# Variants of a minibinder against ADP-ribosylation/crystallin J1

Target, ADP-ribosylation/crystallin J1 from Hymenobacter: MRHEPSALLLYWPVDQQELDLIAASGWLEFPPRLPEQPSFCPMLQEAYAAQLARSWDNAGAGVAYVLRFAVDAEYAACFPVRSSIGGLEQQSFCVPAEELPDFNQQLLGQIEIVAMVEVA

Starting binder: NLNYRKMSRRETRRYLRSIAPNFSALLSKKDFDRLVEEFLDENPEELTAPEAYRLFFELFYKWYKKKKARQQ

Modelled complex:
Amino acid sequence: MRHEPSALLLYWPVDQQELDLIAASGWLEFPPRLPEQPSFCPMLQEAYAAQLARSWDNAGAGVAYVLRFAVDAEYAACFPVRSSIGGLEQQSFCVPAEELPDFNQQLLGQIEIVAMVEVA
Amino acid sequence: NLNYRKMSRRETRRYLRSIAPNFSALLSKKDFDRLVEEFLDENPEELTAPEAYRLFFELFYKWYKKKKARQQ
């Protein structure tokens, strides 16, 4: 039986505005979702997040960033995992927007930029 | 809206170096520290932390694009 705690690595694509808010938090928190956004759904694969960032149909958006962060794996088990069309390589982890403040408190360490992706 | 005090050159260096881990996947600590010194030389005025971050990120972005262009 494993004795050591474990962390789940998750990935989230952002534009510059959201990145700046995360930096202002000290790289510790994701900002609140907009009223029309019922959930926060980071991805389990970096490649999936990068693919979504590259495919943003937003001419003039310029640059997207892929972020990496960790959460306690036991805590993360409380939320559903969903697969997109790509199956097991395109999975997201969904947190209801109203639970995001609690989710932020469970982050392990700081949020990191792992890719910069030019759009169009 | 943050009504933050301006930071000295030493405080700005300390602040910017403290965020180096958040960029470590994109550039080495050596290159990061070099960009910090370049930033301080180009921005001798005292800045608040949000101002220093924003202006530093602009310098980092230009550096990163130039680096990627040379690798192609």
């Amino acid at each position: 039986m494993r004795h050591e705690p474990s962390a789940l690595l998750l990935y989230w694509p952002v534009d510059q505005q959201e990145l700046d808010l995360i930096a202002a938090s000290g790289w510790l928190e994701f900002p609140p979702r907009l009223p029309e956004q019922p959930s926060f759904c980071p991805m389990l694969q970096e490649a999936y997040a990068a693919q979504l960032a590259r495919s943003w149909d937003n001419a003039g958006a310029g640059v997207a960033y892929v972020l990496r962060f960790a959460v306690d794996a036991e805590y993360a088990a409380c939320f559903p995992v969903r697969s997109s069309i790509g199956g097991l390589e395109q999975q997201s982890f969904c947190v209801p927007a109203e639970e995001l403040p609690d989710f932020n408190q469970q982050l392990l360490g700081q949020i990191e930029i792992v890719a910069m992706v030019e759009v169009a | 809206n943050l009504n933050y005090r301006k930071m000295s050159r030493r405080e700005t260096r300390r602040y910017l170096r403290s965020i180096a881990p958040n960029f470590s996947a994109l550039l080495s600590k050596k290159d990061f520290d070099r960009l910090v010194e370049e930033f301080l030389d180009e921005n001798p005025e005292e800045l608040t932390a949000p101002e220093a971050y924003r202006l530093f990120f602009e310098l980092f972005y230009k550096w990163y694009k130039k680096k990627k262009a040379r690798q192609q």

All structures and binding outcomes here were predictions, with no measurements behind them.

## 1. p.Ser24Arg

Ser24, in binder helix 1, had no stable contact with the target. With p.Ser24Arg, binding was expected to increase over the start, and this mutant became the current lead. Arg24 found no lasting partner either, so the contacts did not explain the gain.

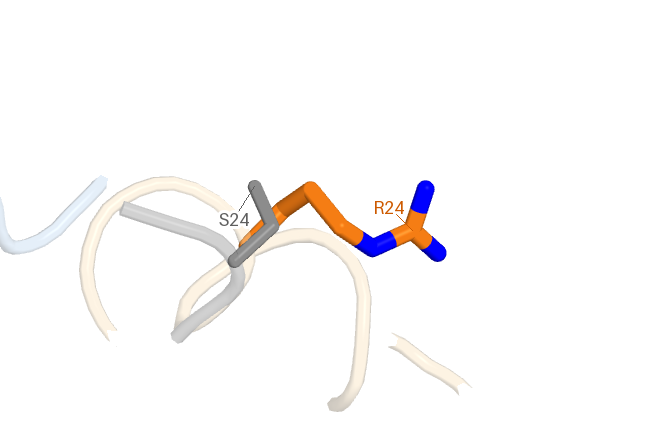
The p.Ser24Arg site, old side chain gray and new orange, with no target residue (blue in other close-ups) near enough to draw. The close-ups each come from a single predicted structure, whose polar contacts are dashed; the text counts only contacts that most of the models share.

## 2. p.Ala25Gly

Ala25 in binder helix 1 rested against target Val114. Putting p.Ala25Gly on the binder sent predicted binding down. Gly25 only grazed target Ile113 and Val114, and several contacts shifted elsewhere. Losing the methyl group probably cost both packing and backbone rigidity.

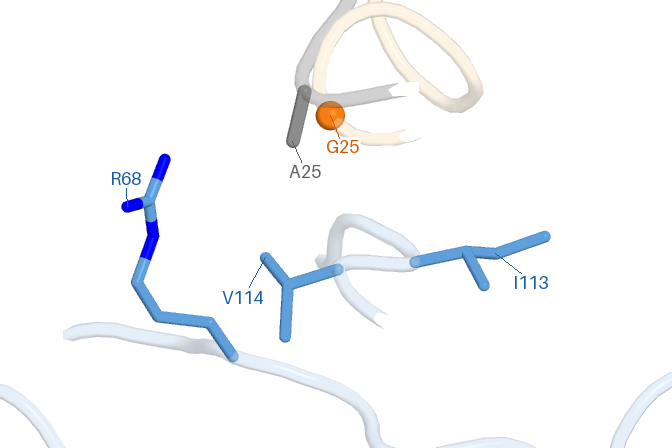
The p.Ala25Gly swap with target Arg68, Ile113 and Val114.

## 3. p.Tyr64Phe

Tyr64 in binder helix 3 leaned on target Met116. Carrying p.Tyr64Phe, the binder was predicted to bind worse than the current lead. Phe64 still met Met116, leaving no clear reason why removing the hydroxyl hurt.

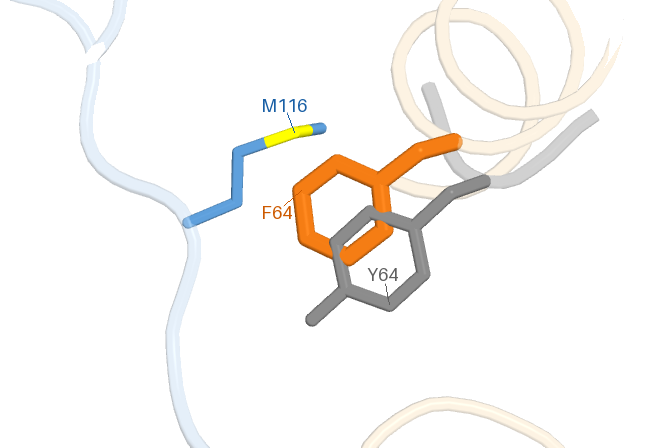
The p.Tyr64Phe swap beside target Met116.

## 4. p.Phe23Asp

Phe23 in binder helix 1 lay against target Trp27 and Ile113. In the model, p.Phe23Asp appeared to impair binding severely. The mutant could not be placed reliably on the target, probably because a short, charged side chain would give up water without covering this hydrophobic patch.

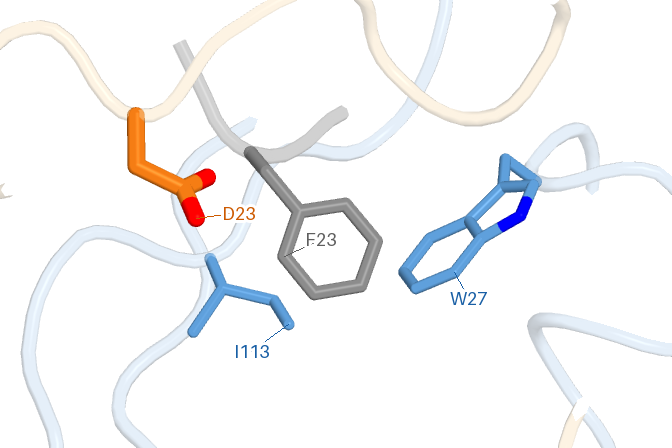
The p.Phe23Asp mutant laid onto the current lead's pose, with target Trp27 and Ile113.

## 5. p.Phe57His

Phe57 in binder helix 3 touched target Leu19, Tyr65 and Ile113. With p.Phe57His, binding was expected to fall far below that of the current lead. No dependable arrangement emerged, suggesting that the polar imidazole suited this largely nonpolar surface poorly.

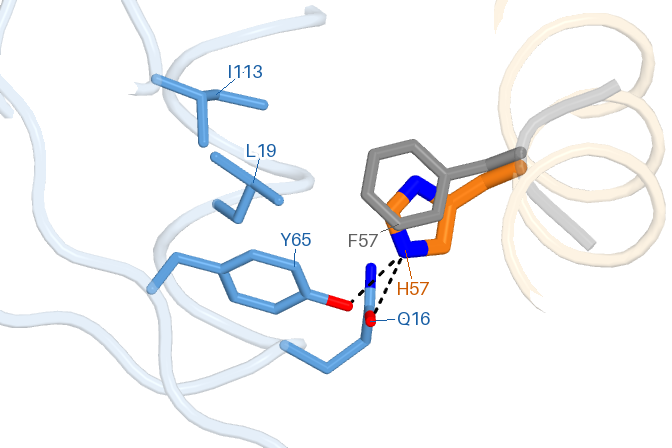
The p.Phe57His swap with target Gln16, Leu19, Tyr65 and Ile113.

## 6. p.Asn22Gln

Asn22 in binder helix 1 touched target Trp27 and hydrogen-bonded to Gln110 and the Ile111 backbone, while its own backbone paired with that of target Ile113. With p.Asn22Gln on the binder, computed binding was sharply down. Gln22 kept these partners except Ile111, and binder Phe23 lost target Trp27. The extra methylene probably pushed the amide out of register.

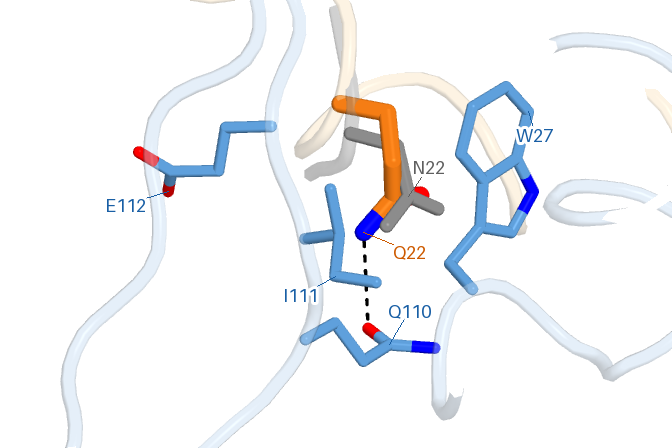
The p.Asn22Gln swap with target Trp27, Gln110, Ile111 and Glu112.

## 7. p.Asn22Glu

Binder Asn22, with its hydrogen bonds to target Gln110, Ile111 and Ile113, was next exchanged for an acid. Carrying p.Asn22Glu, the binder was predicted to bind far worse than the current lead. Its placement was uncertain. Glutamate is longer and cannot donate a side-chain hydrogen bond to a backbone carbonyl, and both differences may have mattered.

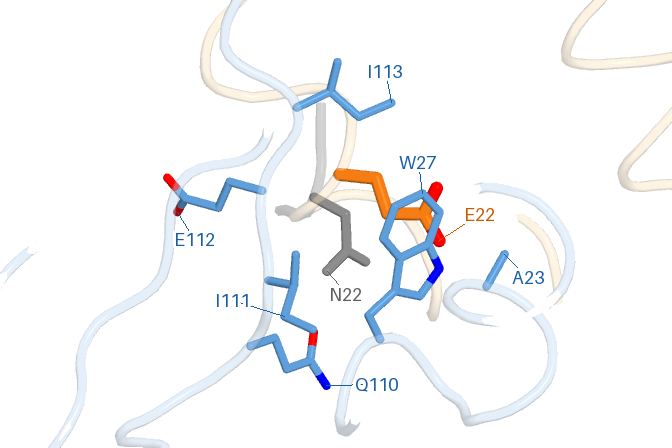
The p.Asn22Glu mutant laid onto the current lead's pose, near target Trp27, Gln110, Ile111 and Ile113.

## 8. p.Phe57Trp

This swap enlarged the binder ring that met target Leu19, Tyr65 and Ile113. The p.Phe57Trp change appeared to weaken modelled binding greatly. No trustworthy complex resulted, perhaps because the rigid indole was too large for the space.

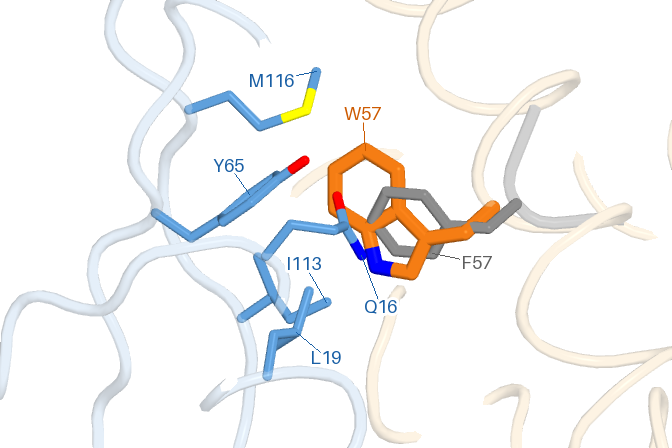
The p.Phe57Trp swap among target Leu19, Tyr65, Ile113 and Met116.

## 9. p.Phe57Thr

Here a small, branched residue replaced binder Phe57 opposite target Leu19, Tyr65 and Ile113. With p.Phe57Thr, binding was expected to decrease relative to the current lead. Thr57 only brushed target Gln16 and Tyr65. It seemed too short to fill the site, and contacts gained elsewhere did not compensate.

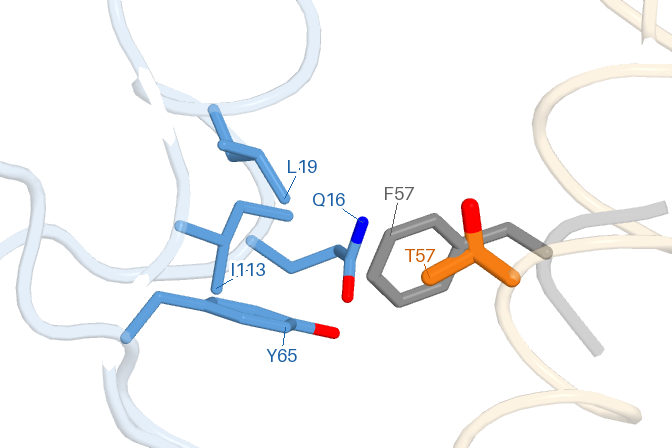
The p.Phe57Thr swap with target Gln16, Leu19, Tyr65 and Ile113.

## 10. p.Phe57Met

A flexible thioether took the place of binder Phe57 against target Leu19, Tyr65 and Ile113. With p.Phe57Met on the binder, predicted binding was up, and the swap joined p.Ser24Arg in the current lead.

Met57 kept only target Tyr65. Elsewhere, binder Leu26 reached target Met116 and binder Tyr53 hydrogen-bonded to target Asp20, while the salt bridge from binder Lys65 to target Glu118 was lost. A pliable nonpolar chain may have let its neighbours settle better.

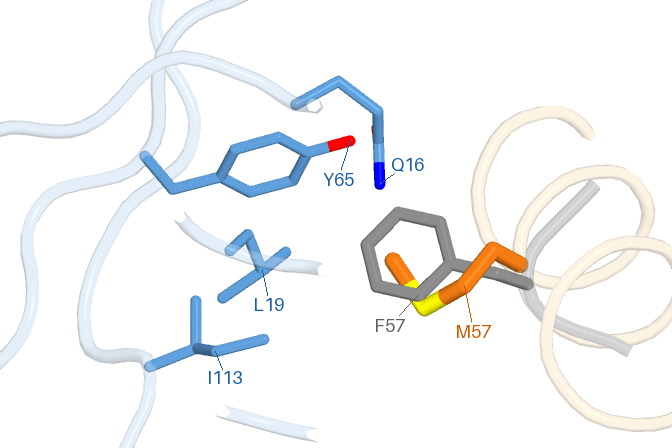
The p.Phe57Met swap with target Gln16, Leu19, Tyr65 and Ile113.

## 11. p.Phe23Arg

Binder Phe23 still covered target Trp27 and Ile113. Carrying p.Phe23Arg, the binder was modelled as binding far worse than the current lead. It had no convincing position on the target. Both charges had now fared badly here, pointing to a need for nonpolar packing.

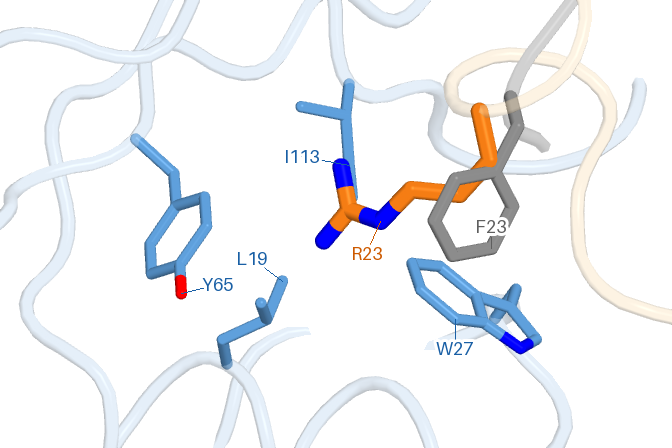
The p.Phe23Arg mutant laid onto the current lead's pose, with target Leu19, Trp27, Tyr65 and Ile113.

## 12. p.Tyr64Met

Binder Tyr64 sat against target Met116. The p.Tyr64Met swap appeared to improve computed binding and was carried forward. Met64 held the same contact, and binder Lys65 regained its salt bridge to target Glu118, although binder Leu26 and Phe60 came away from Met116. Since phenylalanine had done worse here, flexibility was a likelier cause than loss of the hydroxyl.

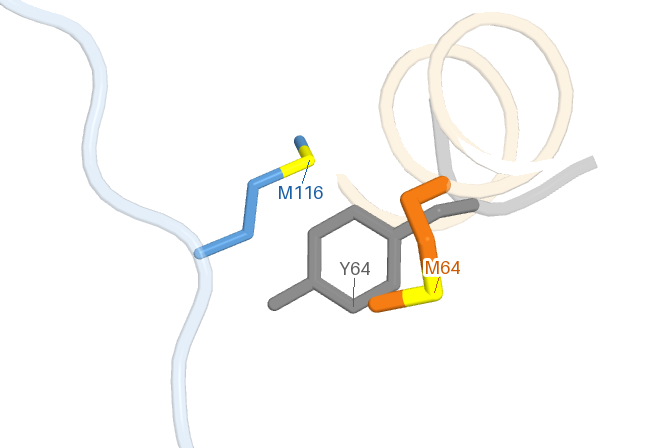
The p.Tyr64Met swap beside target Met116.

## 13. p.Tyr61Phe

Tyr61 in binder helix 3 contacted target Val63 and Met116. With p.Tyr61Phe, binding was expected to drop below that of the current lead. Phe61 retained both partners, so the contacts offered no explanation.

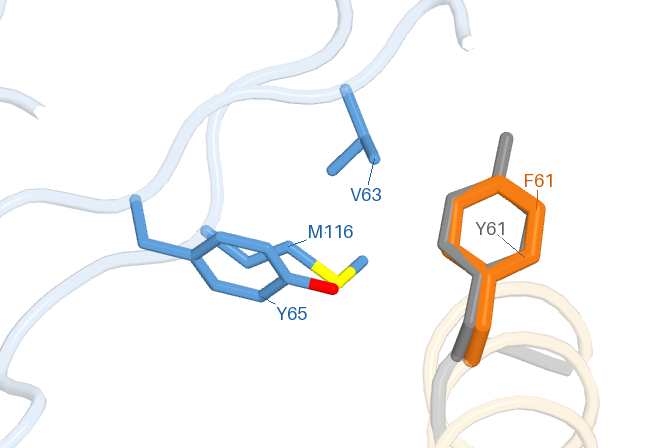
The p.Tyr61Phe swap with target Val63, Tyr65 and Met116.

## 14. p.Tyr61Val

This swap removed the ring with which binder Tyr61 met target Val63 and Met116. Putting p.Tyr61Val on the binder moved predicted binding up, making this mutant the current lead. Val61 touched target Met116, and the salt bridge from binder Lys65 to target Glu118 disappeared again. A compact side chain may have fitted more easily than either ring, though the contacts alone did not show why.

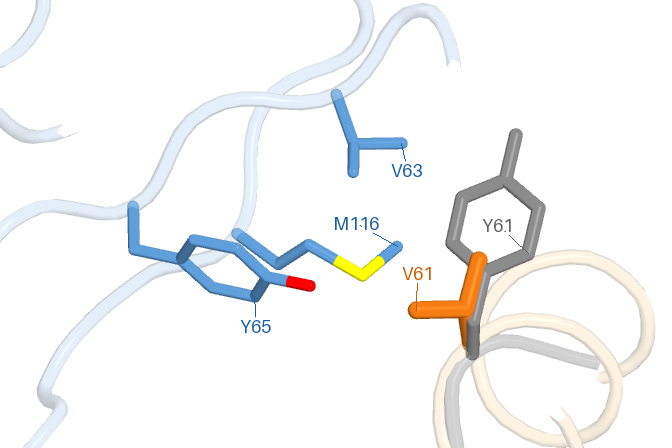
The p.Tyr61Val swap with target Val63, Tyr65 and Met116.

## 15. p.Tyr53Ile

Tyr53 in binder helix 3 lay across Asp20 and Ala23 of a target helix, hydrogen-bonding to Asp20. Carrying p.Tyr53Ile, the binder was predicted to bind far worse than the current lead. The complex could not be modelled with confidence. Isoleucine probably lacked the reach and flat face of the ring.

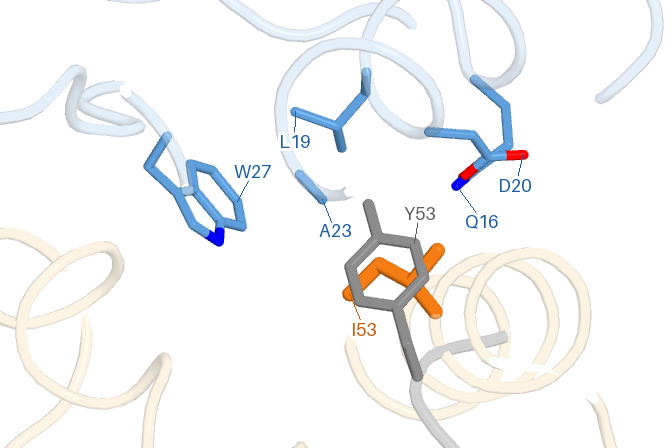
The p.Tyr53Ile swap near target Leu19, Asp20, Ala23 and Trp27.

## 16. p.Phe23Met

Binder Phe23, against target Trp27 and Ile113, gave way to a nonpolar chain. In the prediction, p.Phe23Met appeared to impair binding. Met23 kept Ile113 but lost Trp27, suggesting that hydrophobicity preserved the docking while an aromatic ring better engaged the indole.

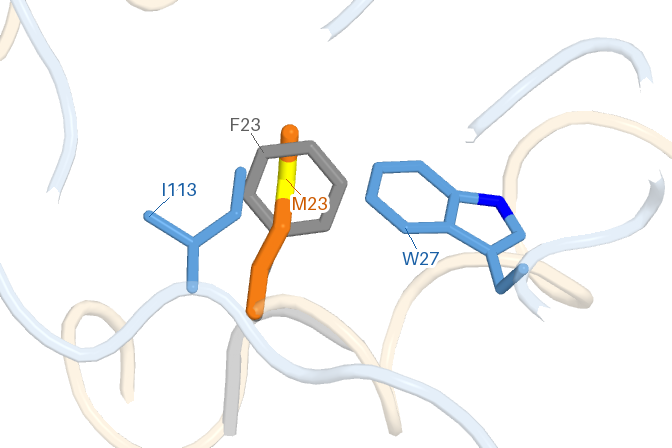
The p.Phe23Met swap with target Trp27 and Ile113.

## 17. p.Tyr53Phe

Binder Tyr53 touched target Asp20 and Ala23, and this swap deleted the hydroxyl available for its bond to Asp20. With p.Tyr53Phe, binding was expected to increase, and the mutant became the current lead.

Phe53 contacted target Leu19 and Trp27 as well as Asp20 and Ala23. Binder Arg54 and Met57 both gained target Gln16, and Met57 also reached Leu19. Freed from the hydrogen bond, the ring probably seated more closely against the target helix.

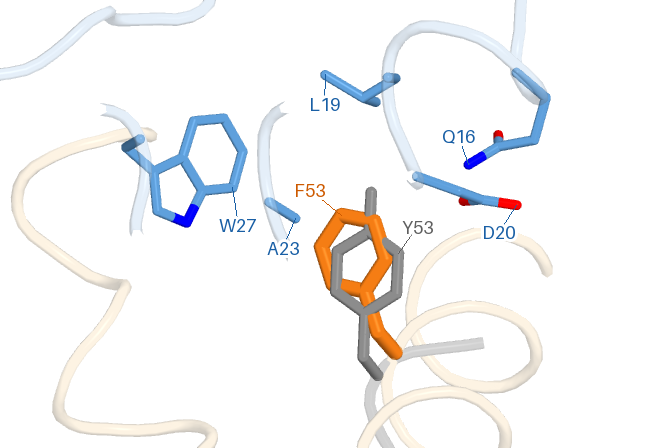
The p.Tyr53Phe swap with target Gln16, Leu19, Asp20, Ala23 and Trp27.

## 18. p.Met57Leu

Binder Met57 now spanned target Gln16, Leu19 and Tyr65. With p.Met57Leu on the binder, computed binding was down against the current lead. Leu57 retained only Leu19, and binder Val61 lost a contact with target Tyr65. The shorter, branched chain apparently could not match methionine's reach.

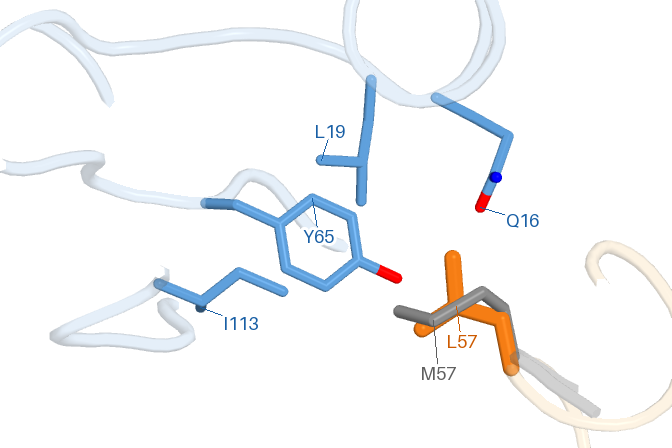
The p.Met57Leu swap with target Gln16, Leu19, Tyr65 and Ile113.

## 19. p.Ile19Val

Ile19 in binder helix 1 rested on target Trp27. Carrying p.Ile19Val, the binder was predicted to bind about like the current lead, and the swap was not kept. Val19 preserved the contact, so the extra carbon seemed to contribute little.

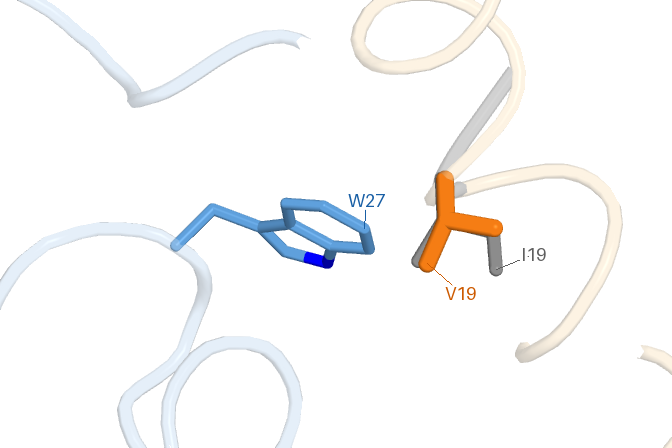
The p.Ile19Val swap beside target Trp27.

## The final design and what the predictions favored

Mutant 17 was the best overall, with predicted binding far better than the start and a confidently modelled interface. It combined p.Ser24Arg, p.Tyr53Phe, p.Phe57Met, p.Tyr61Val and p.Tyr64Met.

Final binder: NLNYRKMSRRETRRYLRSIAPNFRALLSKKDFDRLVEEFLDENPEELTAPEAFRLFMELFVKWMKKKKARQQ

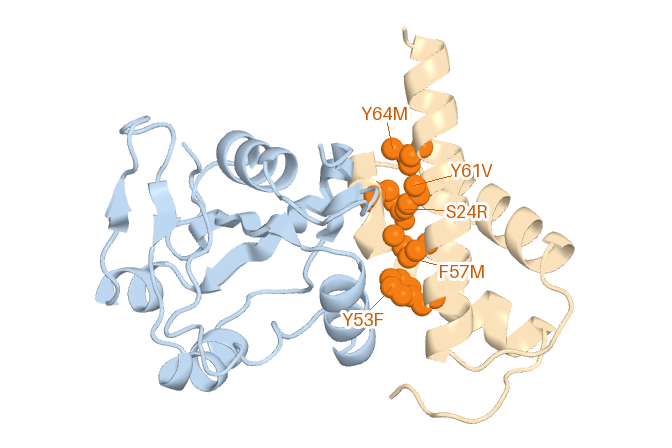
The whole final complex, target pale blue and binder pale orange, with side chains that differ from the start as orange spheres.

In binder helix 1, the predictions favored a short amide, Asn22, bonding to target Gln110 and the Ile111 backbone, and an aromatic ring, Phe23, over target Trp27 and Ile113. Alanine beat glycine at binder position 25, position 19 accepted isoleucine or valine, and Arg24 helped without a steady contact. Binder Leu26, never varied, lay along the target strand from Ile113 to Ala115.

In binder helix 3, they favored nonpolar side chains of particular shapes: a plain phenyl ring at 53 against the target helix, flexible methionine at 57 across target Gln16, Leu19 and Tyr65, and compact valine at 61 with methionine at 64 around target Met116. The salt bridge from binder Lys65 to target Glu118 came and went among improved mutants and seemed dispensable.

The changes most worth avoiding, by predicted loss, were a charge at binder position 23, glutamine or glutamate at 22, isoleucine at 53, and histidine or tryptophan at 57. Trading tyrosine for phenylalanine was no general rule, as it raised predicted binding at 53 but lowered it at 61 and 64.